Nanobody variants against a Mesorhizobium DUF6894 domain-containing protein

Target, a DUF6894 domain-containing protein from an unclassified Mesorhizobium: MARFFFDLTENGNVTEDNEGSELPDTETATDEAVKALTEIARETLPHDGNECELAFIIRDEERPIAEAVIRFELRPL

Starting nanobody (VHH): QVQLQESGGGLVQPGGSLRLSCAASGFAFSSYIMSWVRQAPGEGREWVSSIVGKTGLQYYADSVKGRFTIARDNVKNTLYLLMDSLKSDDTAVYYCARQGYSGEFDSWGQGTQVTVSS

Predicted structure:
Amino acid sequence: MARFFFDLTENGNVTEDNEGSELPDTETATDEAVKALTEIARETLPHDGNECELAFIIRDEERPIAEAVIRFELRPL
Amino acid sequence: QVQLQESGGGLVQPGGSLRLSCAASGFAFSSYIMSWVRQAPGEGREWVSSIVGKTGLQYYADSVKGRFTIARDNVKNTLYLLMDSLKSDDTAVYYCARQGYSGEFDSWGQGTQVTVSS
């Protein structure tokens, strides 16, 4: 078990996770980040926009360990 | 075929400044967390700073906050460390490192020596 932190970025705007979550390992932390990110994307993808970038930065107590990113583009033909 | 090559080290007086560079090739540079890690004589490697790939978020060890600035240029595939207010405790070999998916450093440069001496 270790404490992991999940900082959300939405088009460059950062929401820091100051509480953290106790999880078994890095693989579990990255899986939880991806699940949460897809839920956020489903609820917040721009209704009127043509691009969006969402990311979680996964940190342990010392440093960032991984980044999960969802990028959406609606491109003209 | 991942290649990381550091430069910009040298001898500097306490309170001085240096800029380190790391040229990267052989991988999609902008997709990786890149880090600076240092090793002082007779000590283990110490994480200094990381910068996230596309978002550019910057993270620092407490020992260097406010004095060091990490940056990246995703067009030139170059990582930087701007070091200000240098102290003798900053004397070390500084390594550029690529961070893998699990958070481990999976590729390293050869290092550049920084010596802070009065």
């Amino acid at each position: 078990m270790a404490r992991f932190f999940f900082d959300l970025t939405e088009n460059g705007n950062v929401t820091e996770d100051n509480e953290g979550s106790e999880l078994p390992d890095t693989e579990t932390a990255t899986d939880e980040a991806v699940k949460a990110l897809t839920e956020i994307a489903r609820e917040t993808l721009p209704h009127d926009g043509n691009e969006c970038e969402l990311a979680f930065i996964i940190r342990d107590e010392e440093r960032p360990i991984a980044e999960a990113v969802i990028r959406f583009e609606l491109r003209p033909l | 075929q991942v290649q990381l090559q550091e430069s910009g080290g040298g001898l500097v007086q306490p309170g001085g400044s240096l800029r380190l560079s790391c040229a990267a090739s052989g991988f999609a540079f902008s997709s990786y967390i890149m880090s600076w890690v240092r090793q002082a004589p007779g000590e283990g490697r110490e994480w200094v700073s990381s910068i996230v790939g596309k978002t550019g978020l910057q993270y620092y060890a407490d020992s260097v906050k406010g004095r060091f600035t990490i940056a990246r240029d995703n067009v030139k595939n170059t990582l930087y460390l701007l070091m200000d207010s240098l102290k003798s405790d900053d004397t070390a070999v500084y390594y550029c490192a690529r961070q893998g998916y699990s958070g481990e450093f999976d590729s390293w440069g050869q290092g550049t020596q920084v010596t802070v001496s009065s």

The site lay mainly on the target's strands and the loop from Glu62 to Pro64. The binder's CDR2 covered target Ile57 and Glu67, while CDR1, CDR3 and framework Trp47 gathered around the loop and the residues just after it. Numbering is sequential along each chain and follows no antibody scheme. All structures and binding effects described here, however plausible, were computed rather than measured.

Variant 1. V52N replaced a CDR2 valine that rested against target Ile57 and Glu67. Binding with V52N was predicted to worsen relative to the start. No reliable pose emerged, but asparagine may have been too polar for a place beside target Ile57.

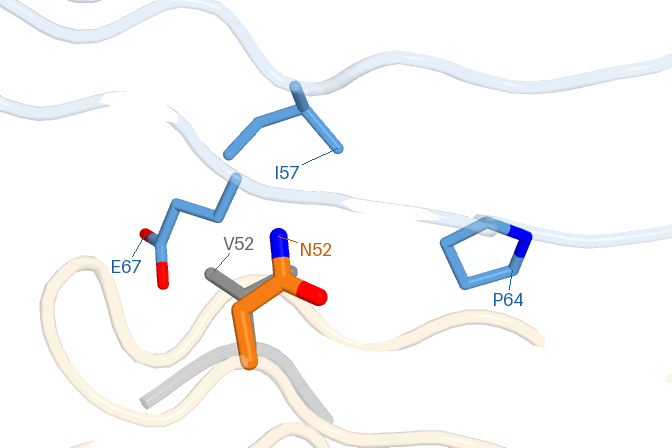
V52N near target Ile57, Pro64 and Glu67, with the old side chain gray, the new one orange and target residues blue. The close-ups each come from a single predicted structure, whose polar contacts are dashed; a bond that most other predictions lack is treated as absent in the text.

Variant 2. Y59I removed a CDR2 tyrosine that hydrogen-bonded to target Asp7 and lay across target Ile57, Arg59 and Pro64. In short, predicted binding was far worse. The complex could not be modelled with confidence; the loss of both ring and hydroxyl was a plausible cause.

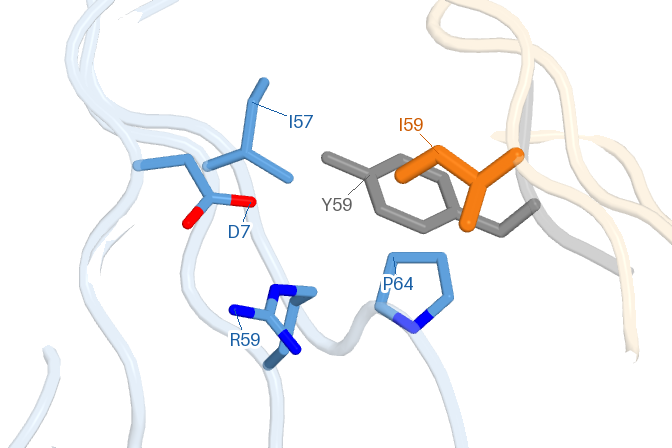
Y59I with target Asp7, Ile57, Arg59 and Pro64.

Variant 3. Y59N exchanged the same tyrosine for a small polar residue. The expected effect on affinity was detrimental, and the start remained the current lead. The pose was again uncertain, though asparagine was probably too short to reproduce the tyrosine's contacts.

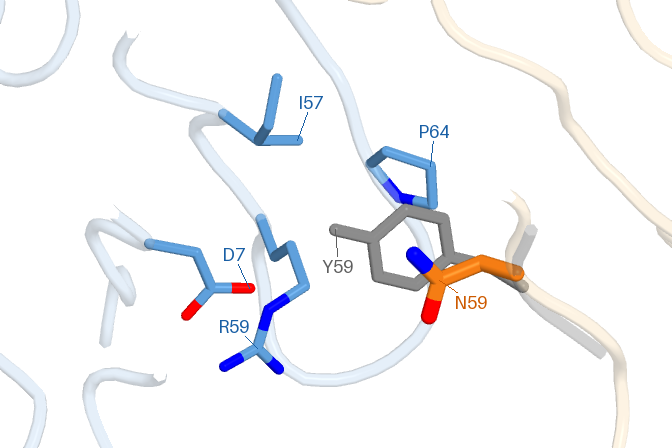
Y59N among target Asp7, Ile57, Arg59 and Pro64.

Variant 4. G53P changed a CDR2 glycine that only grazed target Glu67. The outcome was a predicted gain in binding, and the swap was carried forward. Pro53 and binder Lys54 now packed against target Glu67, and binder Val52 reached target Pro64. Proline may have steadied the loop while adding contact surface.

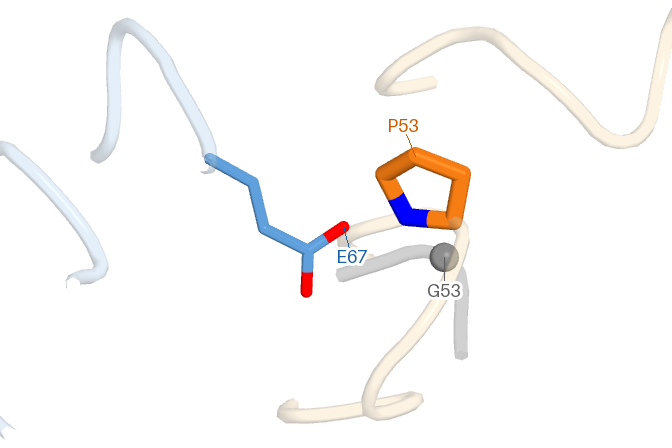
G53P beside target Glu67.

Variant 5. I33G deleted a CDR1 side chain that touched target Ile65 and Ala66 in the current lead. The swap was of interest because it impaired modelled binding. Gly33 made no lasting contact, and binder Gln99 lost its hydrogen bond to target Arg63 while gaining contact with Ile65. Isoleucine probably supplied useful nonpolar bulk.

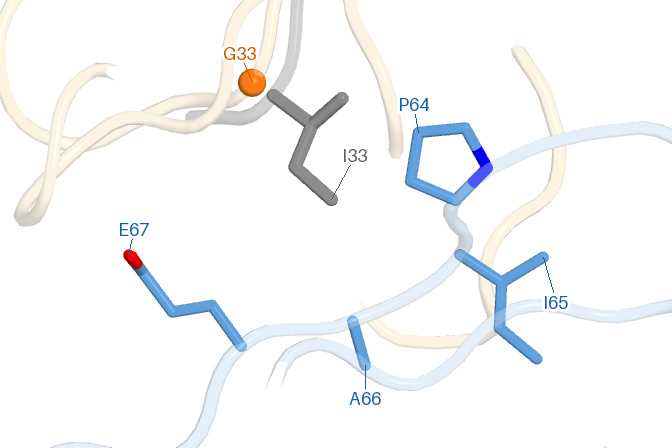
I33G with target Pro64, Ile65, Ala66 and Glu67.

Variant 6. S50W put tryptophan in place of a CDR2 serine that sat against target Pro64. Binding was predicted to worsen sharply. No dependable pose was found, suggesting too little room for the large ring.

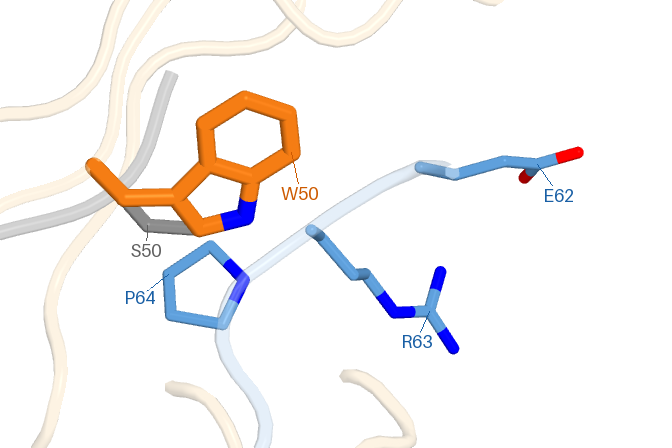
S50W near target Glu62, Arg63 and Pro64.

Variant 7. V52T altered the valine that now touched target Ile57, Pro64 and Glu67. In brief, better binding was expected, and V52T/G53P became the current lead. Thr52 gave up the contact with target Pro64, kept Ile57 and hydrogen-bonded to Glu67. Unlike asparagine, threonine added polarity while retaining valine's branched shape, which may explain the difference.

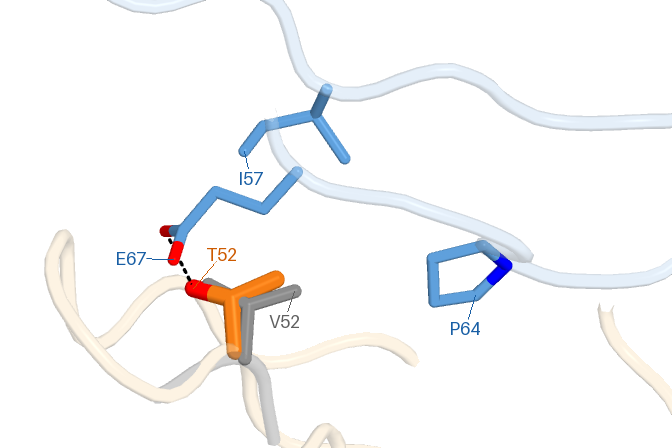
V52T with target Ile57, Pro64 and Glu67.

Variant 8. Y59N was made again in the current lead, where Tyr59 still engaged target Asp7, Ile57, Arg59 and Pro64. The computed effect on affinity was strongly detrimental. No trustworthy pose resulted, so the other CDR2 swaps apparently could not compensate for the missing tyrosine.

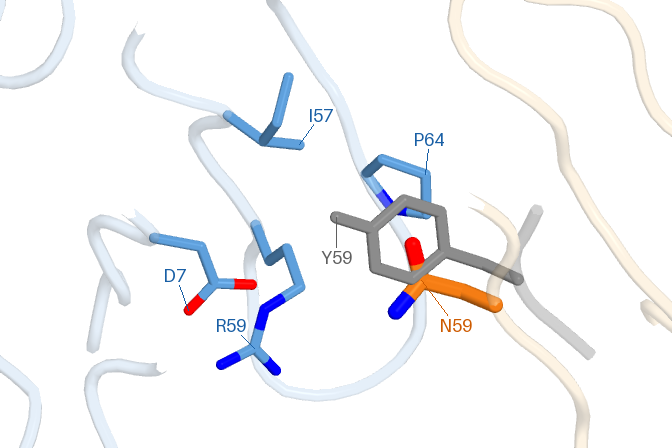
Y59N surrounded by target Asp7, Ile57, Arg59 and Pro64.

Variant 9. L57V/Q99K changed a CDR2 leucine lying on target Val14 and Ile57, and a CDR3 glutamine that hydrogen-bonded to target Arg63 and the backbone of Pro64 and Ile65. The outcome was a large predicted loss of binding. Binder Val57 kept both contacts, but Lys99 placed a positive charge near target Arg63, which lost its hydrogen bond to the backbone of binder Gly103. Repulsion was a likely contributor, although neither swap was tested alone.

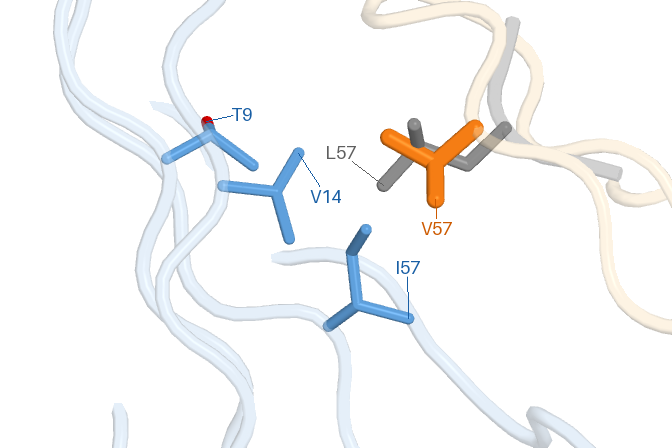
L57V with target Thr9, Val14 and Ile57.

Variant 10. T52V/K54I replaced the threonine engaging target Ile57 and Glu67, along with a CDR2 lysine that touched target Glu67 and Val69 and bonded to Glu67 through its own backbone. The pair merited a look because it left predicted binding about the same; it was not kept. Val52 traded the hydrogen bond for contact with target Pro64, and Ile54 preserved the lysine's contacts. Since threonine had outperformed valine at 52, K54I may have offset the reversal.

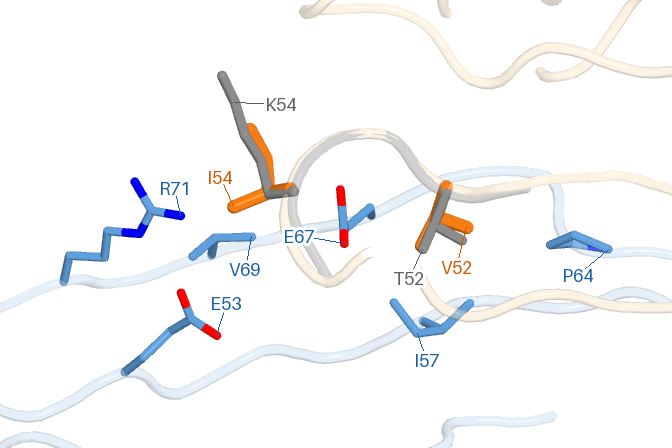
T52V/K54I with target Glu53, Ile57, Pro64, Glu67, Val69 and Arg71.

Variant 11. Q99W/F105Y exchanged the glutamine bonded to target Arg63, Pro64 and Ile65, and a CDR3 phenylalanine resting on Arg63. Binding with the pair was predicted to weaken. Trp99 contacted target Arg63 and Ile65 and kept only the hydrogen bond to the Ile65 backbone. Tyr105 added a hydrogen bond to target Arg63, but binder Gly103 lost its own. The larger residues may together have displaced CDR3.

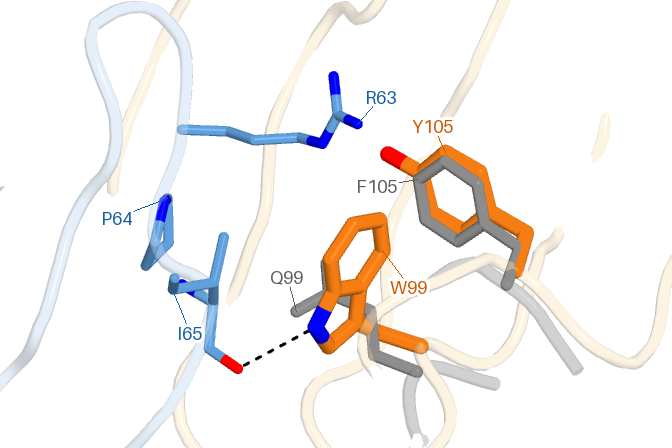
Q99W/F105Y near target Arg63, Pro64 and Ile65.

Variant 12. K54V/Q99V substituted valines for the lysine on target Glu67 and Val69 and the glutamine bonded to target Arg63, Pro64 and Ile65. Put briefly, the prediction was better binding, and both swaps joined the current lead. Val54 retained the lysine's contacts, while Val99 packed against target Ile65 without the glutamine's hydrogen bonds. Compact nonpolar side chains plausibly suited target Val69 and Ile65, but the two contributions could not be separated.

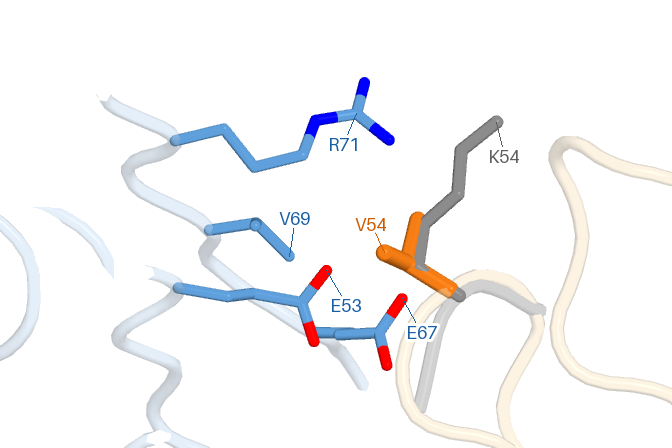
K54V with target Glu53, Glu67, Val69 and Arg71.

Variant 13. F105G removed the ring that lay against target Arg63. The modelled effect on affinity was severely detrimental. Gly105 had no stable target contact, and the backbone bond from binder Gly103 to target Arg63 disappeared. The ring probably both covered the arginine and helped position CDR3.

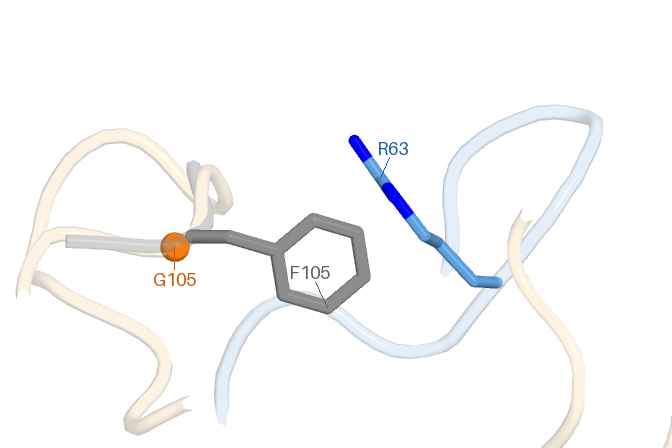
F105G beside target Arg63.

Variant 14. P53A replaced the proline touching target Glu67. The outcome was no real change in predicted binding, and proline was retained. The Ala53 backbone hydrogen-bonded to target Glu67, while binder Thr52 lost its bond to that residue and binder Ile33 lost contact with target Pro64 and Ile65. The gain and losses may have balanced.

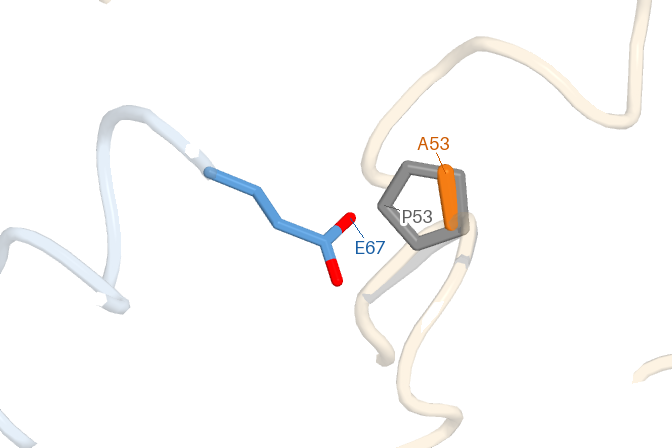
P53A next to target Glu67.

Variant 15. V54T introduced a hydroxyl where valine touched target Glu67 and Val69. It was notable for leaving computed binding essentially unmoved, and valine stayed. Thr54 kept the backbone bond to target Glu67 and the Val69 contact, and added a side-chain bond to Glu67. That bond perhaps only repaid the cost of removing water from the hydroxyl.

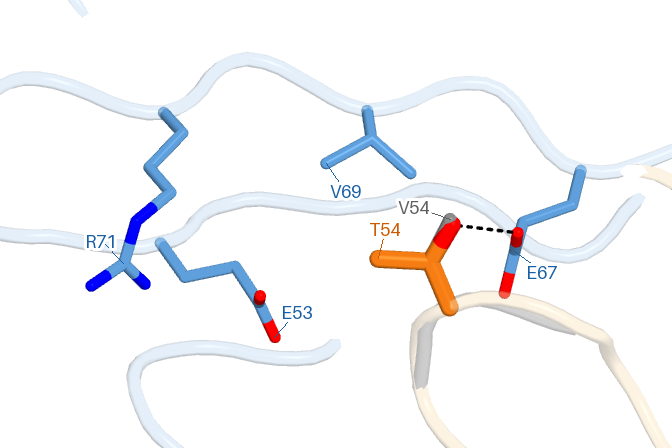
V54T with target Glu53, Glu67, Val69 and Arg71.

Variant 16. T55R replaced a CDR2 threonine whose backbone and side chain both hydrogen-bonded to target Glu67. Binding with T55R was expected to be far worse. Arg55 lost the side-chain bond, yet formed a salt bridge with target Glu53, bonded to Thr9 and packed against Glu53, Ala55 and Glu67. These contacts did not readily explain so large a decline.

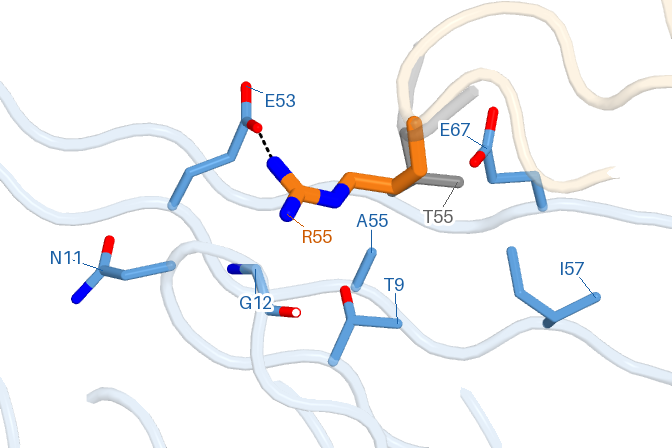
T55R with nearby target residues, including Thr9, Glu53, Ala55 and Glu67.

Variant 17. S50V modestly enlarged the serine against target Pro64. In short, much weaker binding was predicted. Val50 still touched target Pro64, but binder Ile33 no longer did, binder Trp47 left target Glu62, and binder Tyr59 lost its bond to target Asp7. As with tryptophan, the added bulk probably crowded the interface.

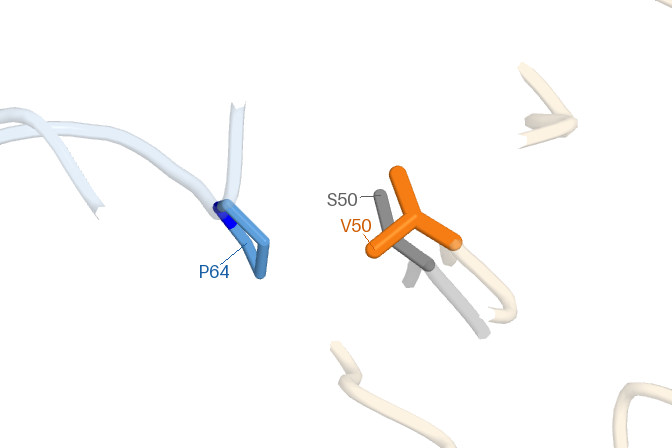
S50V beside target Pro64.

The best design overall carried V52T/G53P/K54V/Q99V. Its interface was modelled with confidence, and it was predicted to bind far better than the start.

Final nanobody: QVQLQESGGGLVQPGGSLRLSCAASGFAFSSYIMSWVRQAPGEGREWVSSITPVTGLQYYADSVKGRFTIARDNVKNTLYLLMDSLKSDDTAVYYCARVGYSGEFDSWGQGTQVTVSS

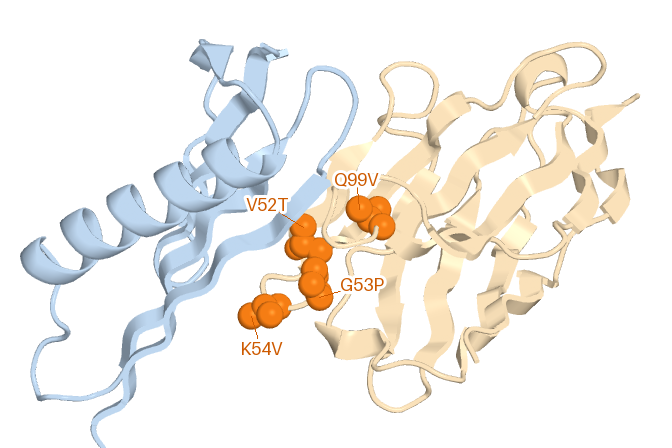
The final complex, with the target pale blue, the binder pale orange and side chains that differ from the start as orange spheres.

The predictions favored a binder anchored by two aromatic residues, Tyr59 across target Asp7, Ile57, Arg59 and Pro64, and Phe105 on target Arg63. These were supported by nonpolar bulk at binder position 33 and a small serine at 50. Around target Glu67, they favored threonines at binder positions 52 and 55, proline or alanine at 53, and a short branched valine or threonine at 54. Valine at 99, tested only alongside Val54, appeared to suit target Ile65. The predictions argued against replacing binder Tyr59, enlarging position 50, or placing glycine at 33 or 105, asparagine at 52 or arginine at 55. Paired swaps also cautioned against positive charge or extra bulk near target Arg63.